# Mutating a minibinder against a helix-turn-helix protein

The target is a helix-turn-helix domain-containing protein from Xanthomonadaceae, or possibly one domain of it. Its binding site combines a hydrophobic helical patch with polar side chains and exposed backbone around a loop.

Target sequence: MENLTASEIIDRLGGTAEVARICQIKSPSVSEWRSKGIPPARRQFLELLKPEAFAAPPAAVVRTFSDKRLSKRALRAKLGLNNDAQLAKMLQLRVELVEAWAEEDQVPSIPQVLRLLGIEEPPPSWRP

Starting minibinder, 64 residues: SMLERVLEELKKIAEKYKVPASTFDFFEKLLRKQFRKHPSPKSRRKISKIFLNHFLATAEERRQ

Structure prediction before any mutation:
């Protein structure tokens, strides 16, 4: 499990002033959270609004890129991957297939890629 | 509707703790956005609980 501090979470949310605006409270209260921790009611609220700030897994399903077409290079960069083997593992494809894709050409519109990019609806068991 | 019930509860809290209208409007707009993003009744019940708890905490803190 992660060990993100309250301070790290607040920085990911946009800093003390932004969190204060989101919660509609004064900035000194948010600053206190950096040392005392984020109260549970506040944490649940912020987690609802910006789940990525709370160490969302980078390998989680990437939704909402449905209208964008990405090159293999761009897809790797967006996912934070260093090589085609990591990309193949994430797509659950053989590395030889992914290595055959040209770096600057759009990735093929195959089911594995479409699901990763959120163009096809994932099974309900993934999330609510 | 569930939205209307939650907004009524938020309004009762705002009246009890004298929360400014601008603050209430901020949370109302955000709640409506969250309901649009998460249409399932299960998600909306969870969102409602989160909003009520957070708004109450905010109202109590502002009274200080």
């Amino acid at each position: 499990m992660e060990n993100l501090t309250a301070s790290e979470i607040i920085d990911r949310l946009g800093g003390t002033a932004e969190v204060a605006r989101i919660c509609q409270i004064k900035s000194p209260s948010v600053s206190e959270w950096r040392s005392k921790g984020i109260p549970p009611a506040r944490r649940q609220f912020l987690e609802l609004l910006k789940p990525e700030a709370f160490a969302a897994p980078p390998a989680a399903v990437v939704r909402t890129f449905s209208d964008k077409r990405l090159s293999k290079r761009a897809l790797r960069a967006k996912l934070g991957l260093n090589n085609d083997a990591q990309l193949a593992k994430m797509l659950q494809l053989r590395v030889e297939l992914v290595e055959a894709w040209a770096e600057e050409d759009q990735v093929p519109s195959i089911p594995q890629v479409l699901r990763l990019l959120g163009i096809e609806e994932p099974p309900p068991s993934w999330r609510p | 509707s569930m939205l209307e019930r939650v907004l009524e509860e938020l309004k009762k809290i705002a009246e009890k703790y004298k929360v400014p209208a601008s603050t209430f409007d901020f949370f109302e707009k955000l709640l409506r956005k969250q309901f649009r993003k998460h249409p399932s009744p299960k998600s909306r019940r969870k969102i409602s609980k989160i909003f009520l708890n957070h708004f109450l905490a905010t109202a109590e803190e502002r009274r200080q």

Target F45, L48 and L49 form the hydrophobic patch, while the stretch from I22 to I25, along with S29 and R42, offers hydrogen-bond partners. The binder covers the site with its second and third helices.

All structures here are computed, and each mutation's effect is judged from a predicted complex rather than measured. Every mutant is built from and compared with the baseline, the best design so far.

## F26Y

F26Y, in binder helix 2, gives a predicted gain and becomes the baseline. Tyrosine keeps phenylalanine's packing against target I22 and Q24 and adds a hydrogen bond to the I22 backbone. That bond plausibly outweighs binder L30's loosened contact with target F45 and L49.

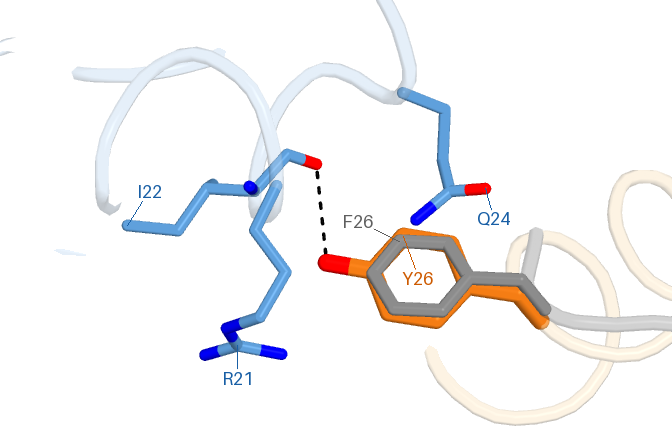
F26Y, with the old side chain gray, the new one orange, and target R21, I22 and Q24 blue. Dashes in these pictures mark polar contacts in a single prediction; the text follows the consensus of the predictions, so the two can differ.

## Y26L and A57I

Y26L with A57I causes a large predicted loss. Leucine, lacking a hydroxyl, still meets target Q24 but loses I22. In helix 3, isoleucine forfeits alanine's backbone hydrogen bond to target R42, perhaps through crowding. Either mutation could be responsible.

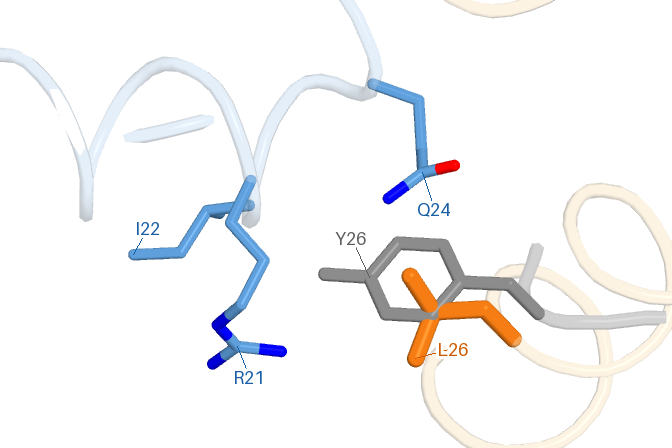
Y26L beside target R21, I22 and Q24.

## Q34Y, I50P and F51H

With Q34Y, I50P and F51H, the modelled interaction gets much weaker. Binder positions 34 and 50 keep their partners, but H51 loses target L48 and retains only F45. Proline may strain helix 3, and polar histidine probably suits this hydrophobic spot poorly.

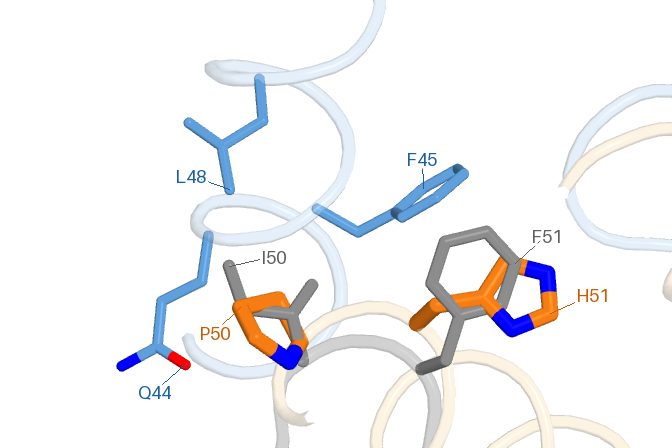
I50P and F51H with target Q44, F45 and L48.

## H54Y

The H54Y mutant is predicted to bind more weakly. Tyrosine preserves packing with target C23, R42 and F45, but its backbone no longer bonds to R42. Binder T58, E61 and R62 also lose contacts, suggesting that the larger ring displaces the end of helix 3.

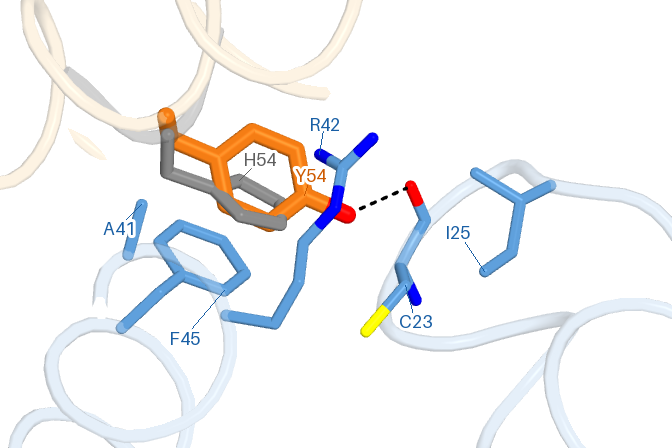
H54Y with target C23, I25, A41, R42 and F45, the old binder overlaid on the new pose.

## Q34G, A57M and E61K

Together, Q34G, A57M and E61K bring a predicted loss. Glycine gives up target L48 and L49, and methionine rests against target A41 and R42 without alanine's backbone bond. Lysine loses glutamate's hydrogen bond to target S29 and salt bridge with R42, whose positive charge may now repel it.

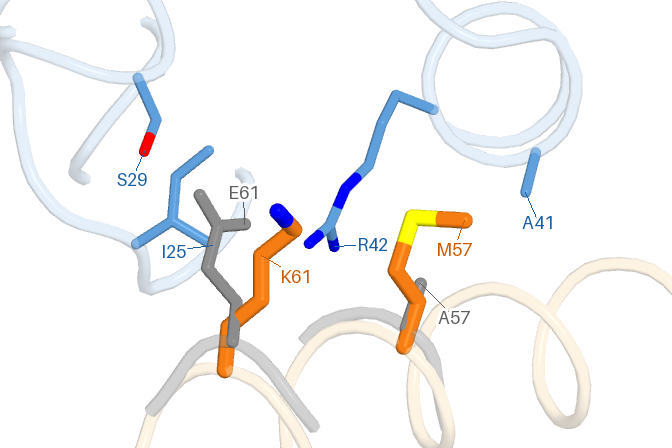
E61K and A57M near target I25, S29, A41 and R42.

## I50P, F51K and E61D

Combining I50P, F51K and E61D greatly weakens the modelled interaction. The mutant cannot be placed reliably, so its contacts are unknown. Binder I50 and F51 cover target F45 and L48 in the baseline, where a helix breaker and a charge are likely to be disruptive.

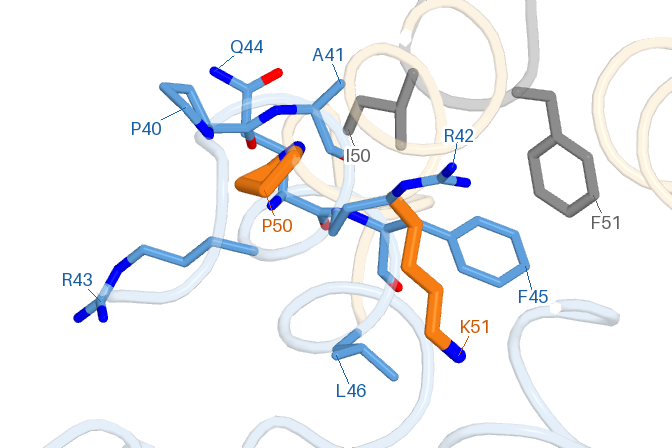
I50P and F51K overlaid on the earlier pose, with target residues P40 through L46.

## K12R and Y26H

K12R plus Y26H yields a predicted loss. Binder position 12, in helix 1, stays off the target, and histidine retains tyrosine's contacts with target I22 and Q24. Binder H54 and R62 lose hydrogen bonds while T23 gains one, leaving the cause unclear.

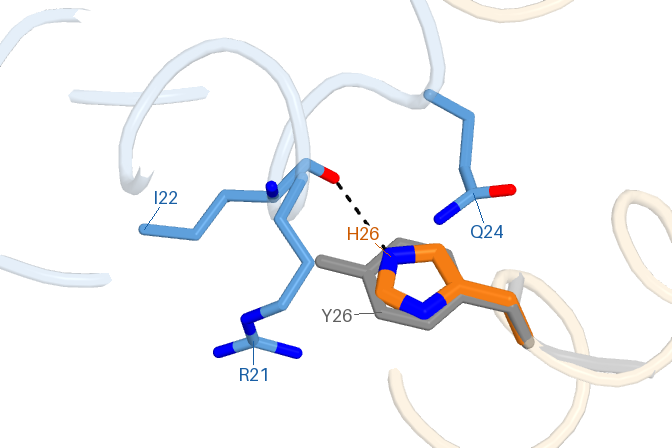
Y26H with target R21, I22 and Q24, the old binder overlaid on the new pose.

## Y26Q, F51M and A57W

The mutant carrying Y26Q, F51M and A57W is predicted to bind far more weakly. No dependable structure emerges. Removing the rings that face target I22 and F45 may hurt, as may adding bulk beside target R42.

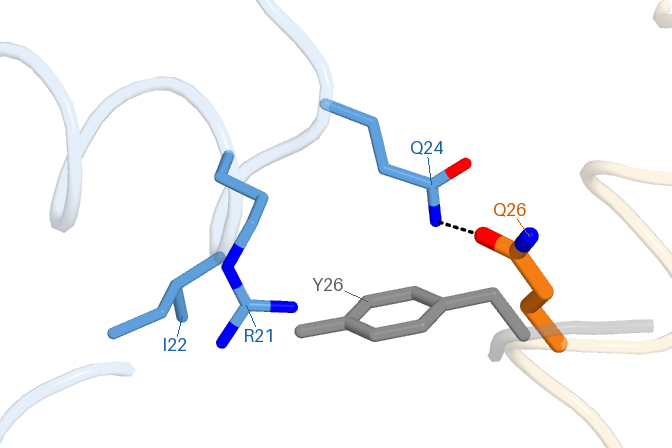
Y26Q near target R21, I22 and Q24.

## T23S, Y26Q and H54L

T23S, Y26Q and H54L make the modelled interaction weaker. Binder S23 and Q26 gain hydrogen bonds to target Q24, but Q26 loses target I22, and L54 lacks histidine's bonds to target C23 and R42. The new bonds apparently cannot compensate.

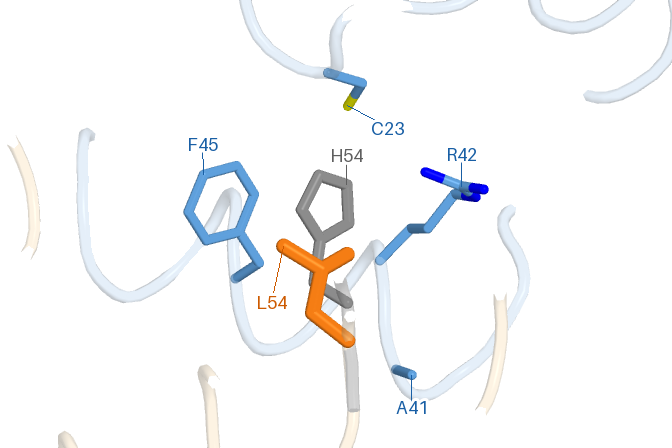
H54L among target C23, A41, R42 and F45.

## T23V, D25E and F27H

T23V, D25E and F27H produce a predicted gain, and all three helix 2 mutations join the baseline. Binder V23 still meets target Q24, H27 still meets target Q24 and F45, and E25 makes no lasting contact.

In helix 3, T58 takes over from H54 in bonding to the target C23 backbone, and E61 settles against target I25. A subtle repositioning may help, but no single mutation can be credited.

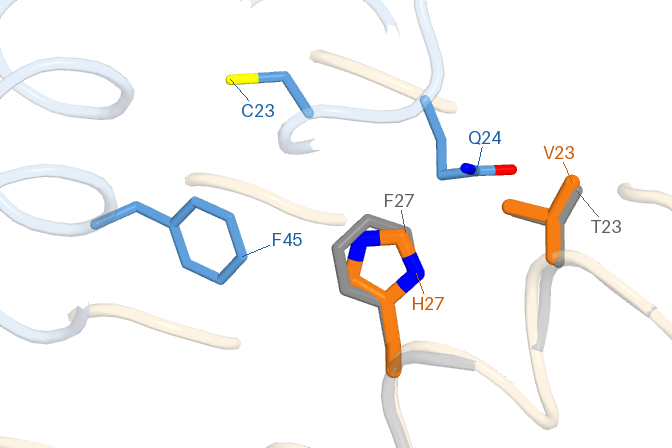
F27H and T23V with target C23, Q24 and F45, the old binder overlaid on the new pose.

## L30F and I50E

Pairing L30F with I50E leads to a large predicted loss, and the binder's placement becomes uncertain. In the baseline, L30 only brushes target F45 and L49, whereas I50 lies against target Q44, F45 and L48. Burying a charge there is a plausible cost, though the larger residue at 30 could contribute.

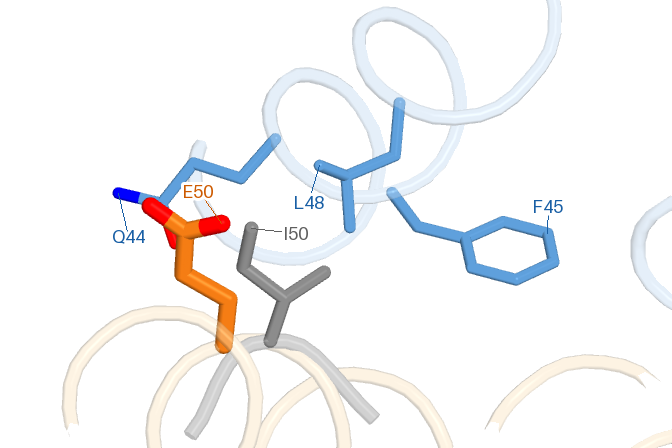
I50E facing target Q44, F45 and L48.

## E8A

E8A leaves predicted binding about the same and is not kept. Neither side chain at this helix 1 position engages the target.

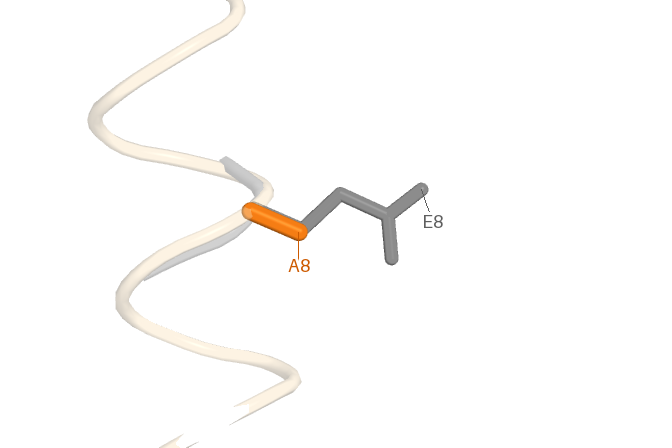
E8A, with no target residue close enough to draw.

## E8A and R63A

With E8A and R63A together, the binder is predicted to bind more tightly, and both enter the baseline. Since E8A alone is neutral, R63A seems to matter, by itself or in combination. Contacts offer no explanation, as neither position steadily touches the target.

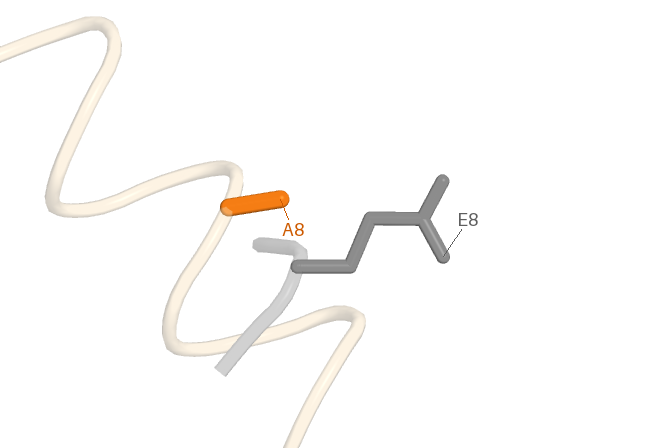
E8A in the double mutant, with no target residue within drawing range.

## Q34W and A57Q

Q34W and A57Q make the modelled interaction much weaker. Tryptophan meets target L48 and L49, as glutamine does in the baseline. Binder Q57 only grazes target P39, A41 and R42 and loses the backbone bond to R42. That is a likely cost, although tryptophan's bulk may share the blame.

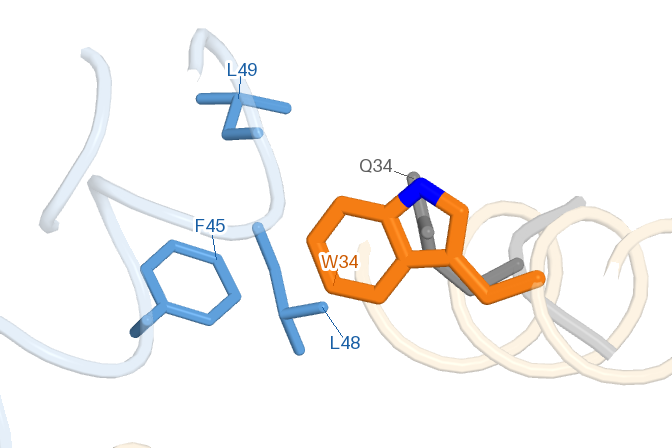
Q34W beside target F45, L48 and L49.

## L30S, F51M and E61K

For L30S, F51M and E61K, the predicted loss is large. The complex is too uncertain to read contacts from. Likely costs are thinner coverage of the hydrophobic patch and reversal of the charge facing target R42.

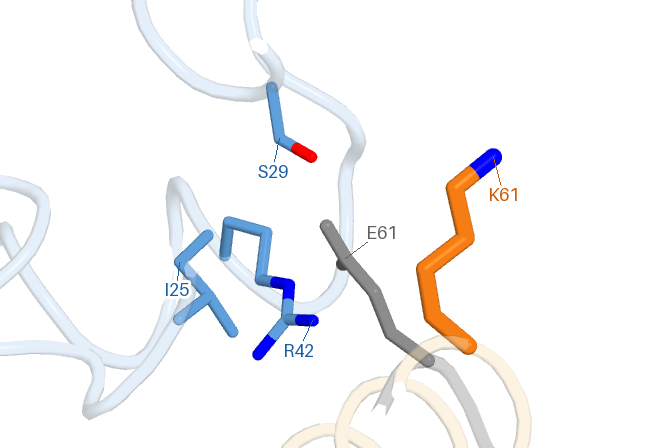
E61K overlaid on the earlier pose, with target I25, S29 and R42.

## V19L, Y26H and S43A

V19L, Y26H and S43A make little difference to predicted binding, so the baseline stands. Binder positions 19, in a loop, and 43, in helix 3, remain off the interface. Histidine again reproduces tyrosine's packing and its bond to the target I22 backbone, suggesting that either polar ring can serve.

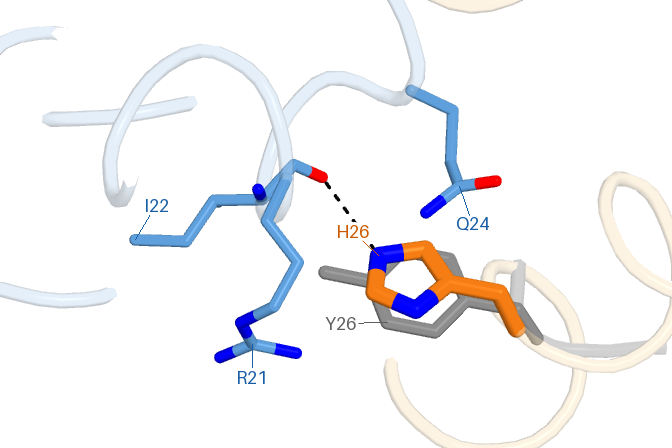
Y26H alongside target R21, I22 and Q24.

## N53Y

After N53Y, the modelled interaction is essentially unchanged, and the mutation is dropped. Both residues merely skim target A41 from helix 3, so the ring apparently finds little to grip.

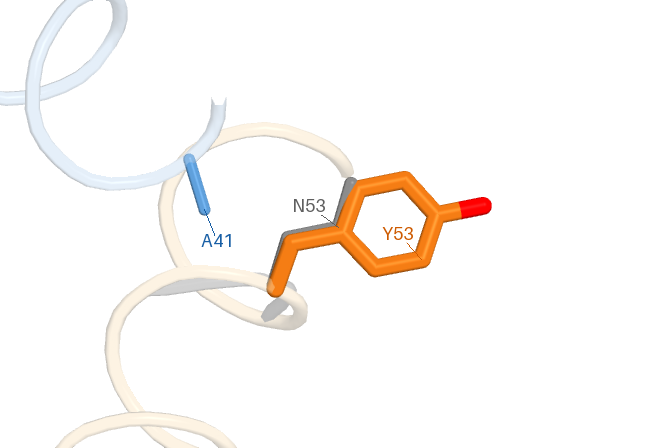
N53Y next to target A41.

## Q34S, A57V and E61D

The Q34S, A57V and E61D mutant is predicted to bind much more weakly. Serine scarcely reaches target L48 and L49, and valine touches target R42 without the backbone bond. Aspartate keeps the R42 salt bridge but loses target I25 and S29, suggesting that reach matters as well as charge.

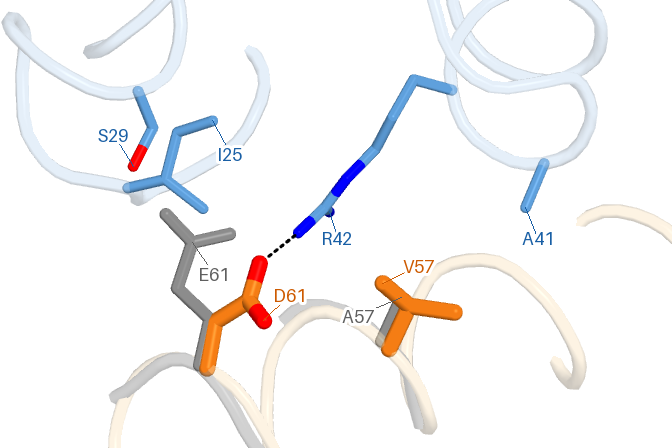
E61D and A57V with target I25, S29, A41 and R42.

## Y26H and H54N

Y26H with H54N leaves predicted binding about level and is not carried forward. Binder H26 keeps tyrosine's contacts. Asparagine gives up packing with target C23 and R42 but preserves the side-chain and backbone hydrogen bonds to R42, which may be why it is tolerated.

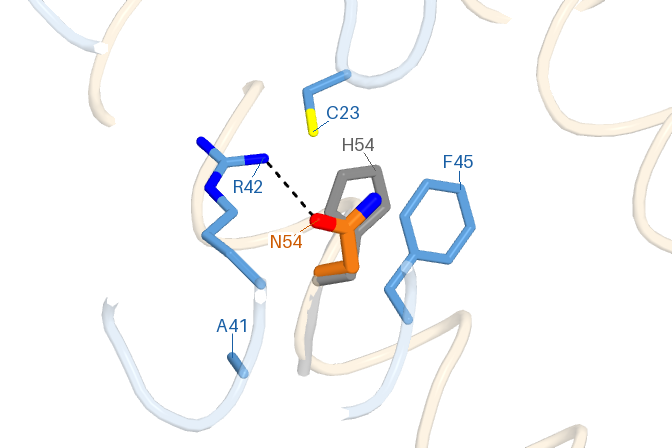
H54N with target C23, A41, R42 and F45.

## The final design

The best design carries E8A, T23V, D25E, F26Y, F27H and R63A. It is predicted to bind far more tightly than the start, and its interface is modelled with confidence.

Final sequence: SMLERVLAELKKIAEKYKVPASVFEYHEKLLRKQFRKHPSPKSRRKISKIFLNHFLATAEERAQ

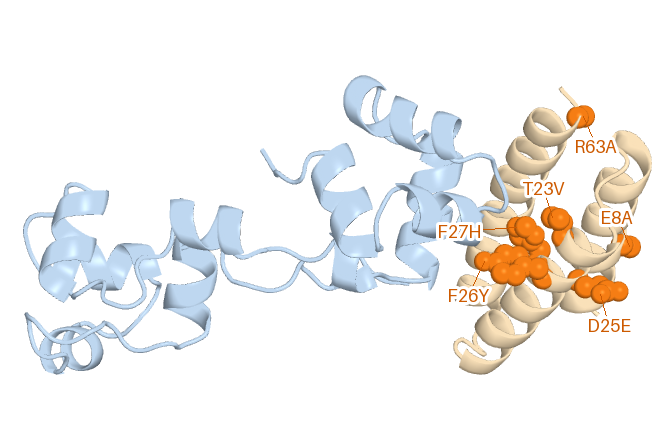
The final complex, with the target pale blue, the binder pale orange and side chains that differ from the start as orange spheres.

## What this target wants from a binder

The predictions favor hydrophobic I47, I50 and F51 in binder helix 3 over the target's hydrophobic patch, with binder Q34 reaching target L48 and L49. At binder position 26, they favor a ring that can hydrogen-bond to the target I22 backbone: tyrosine, or histidine in some combinations. Binder V23 and H27 accompany it against target Q24.

Target R42 is the polar hub. Around it, the preferred binder has a compact hydrogen-bonding residue at 54, a small alanine at 57, and a glutamate at 61 long enough to reach target S29 too. Binder T58 and R62 add bonds to the target backbone at C23 and Q24.

The predictions disfavor tyrosine at 54, larger residues at 57, proline or charge at 50, losing phenylalanine at 51, and a shorter or positive residue at 61. Only the first is tested alone, so the others are inferences from combined mutations.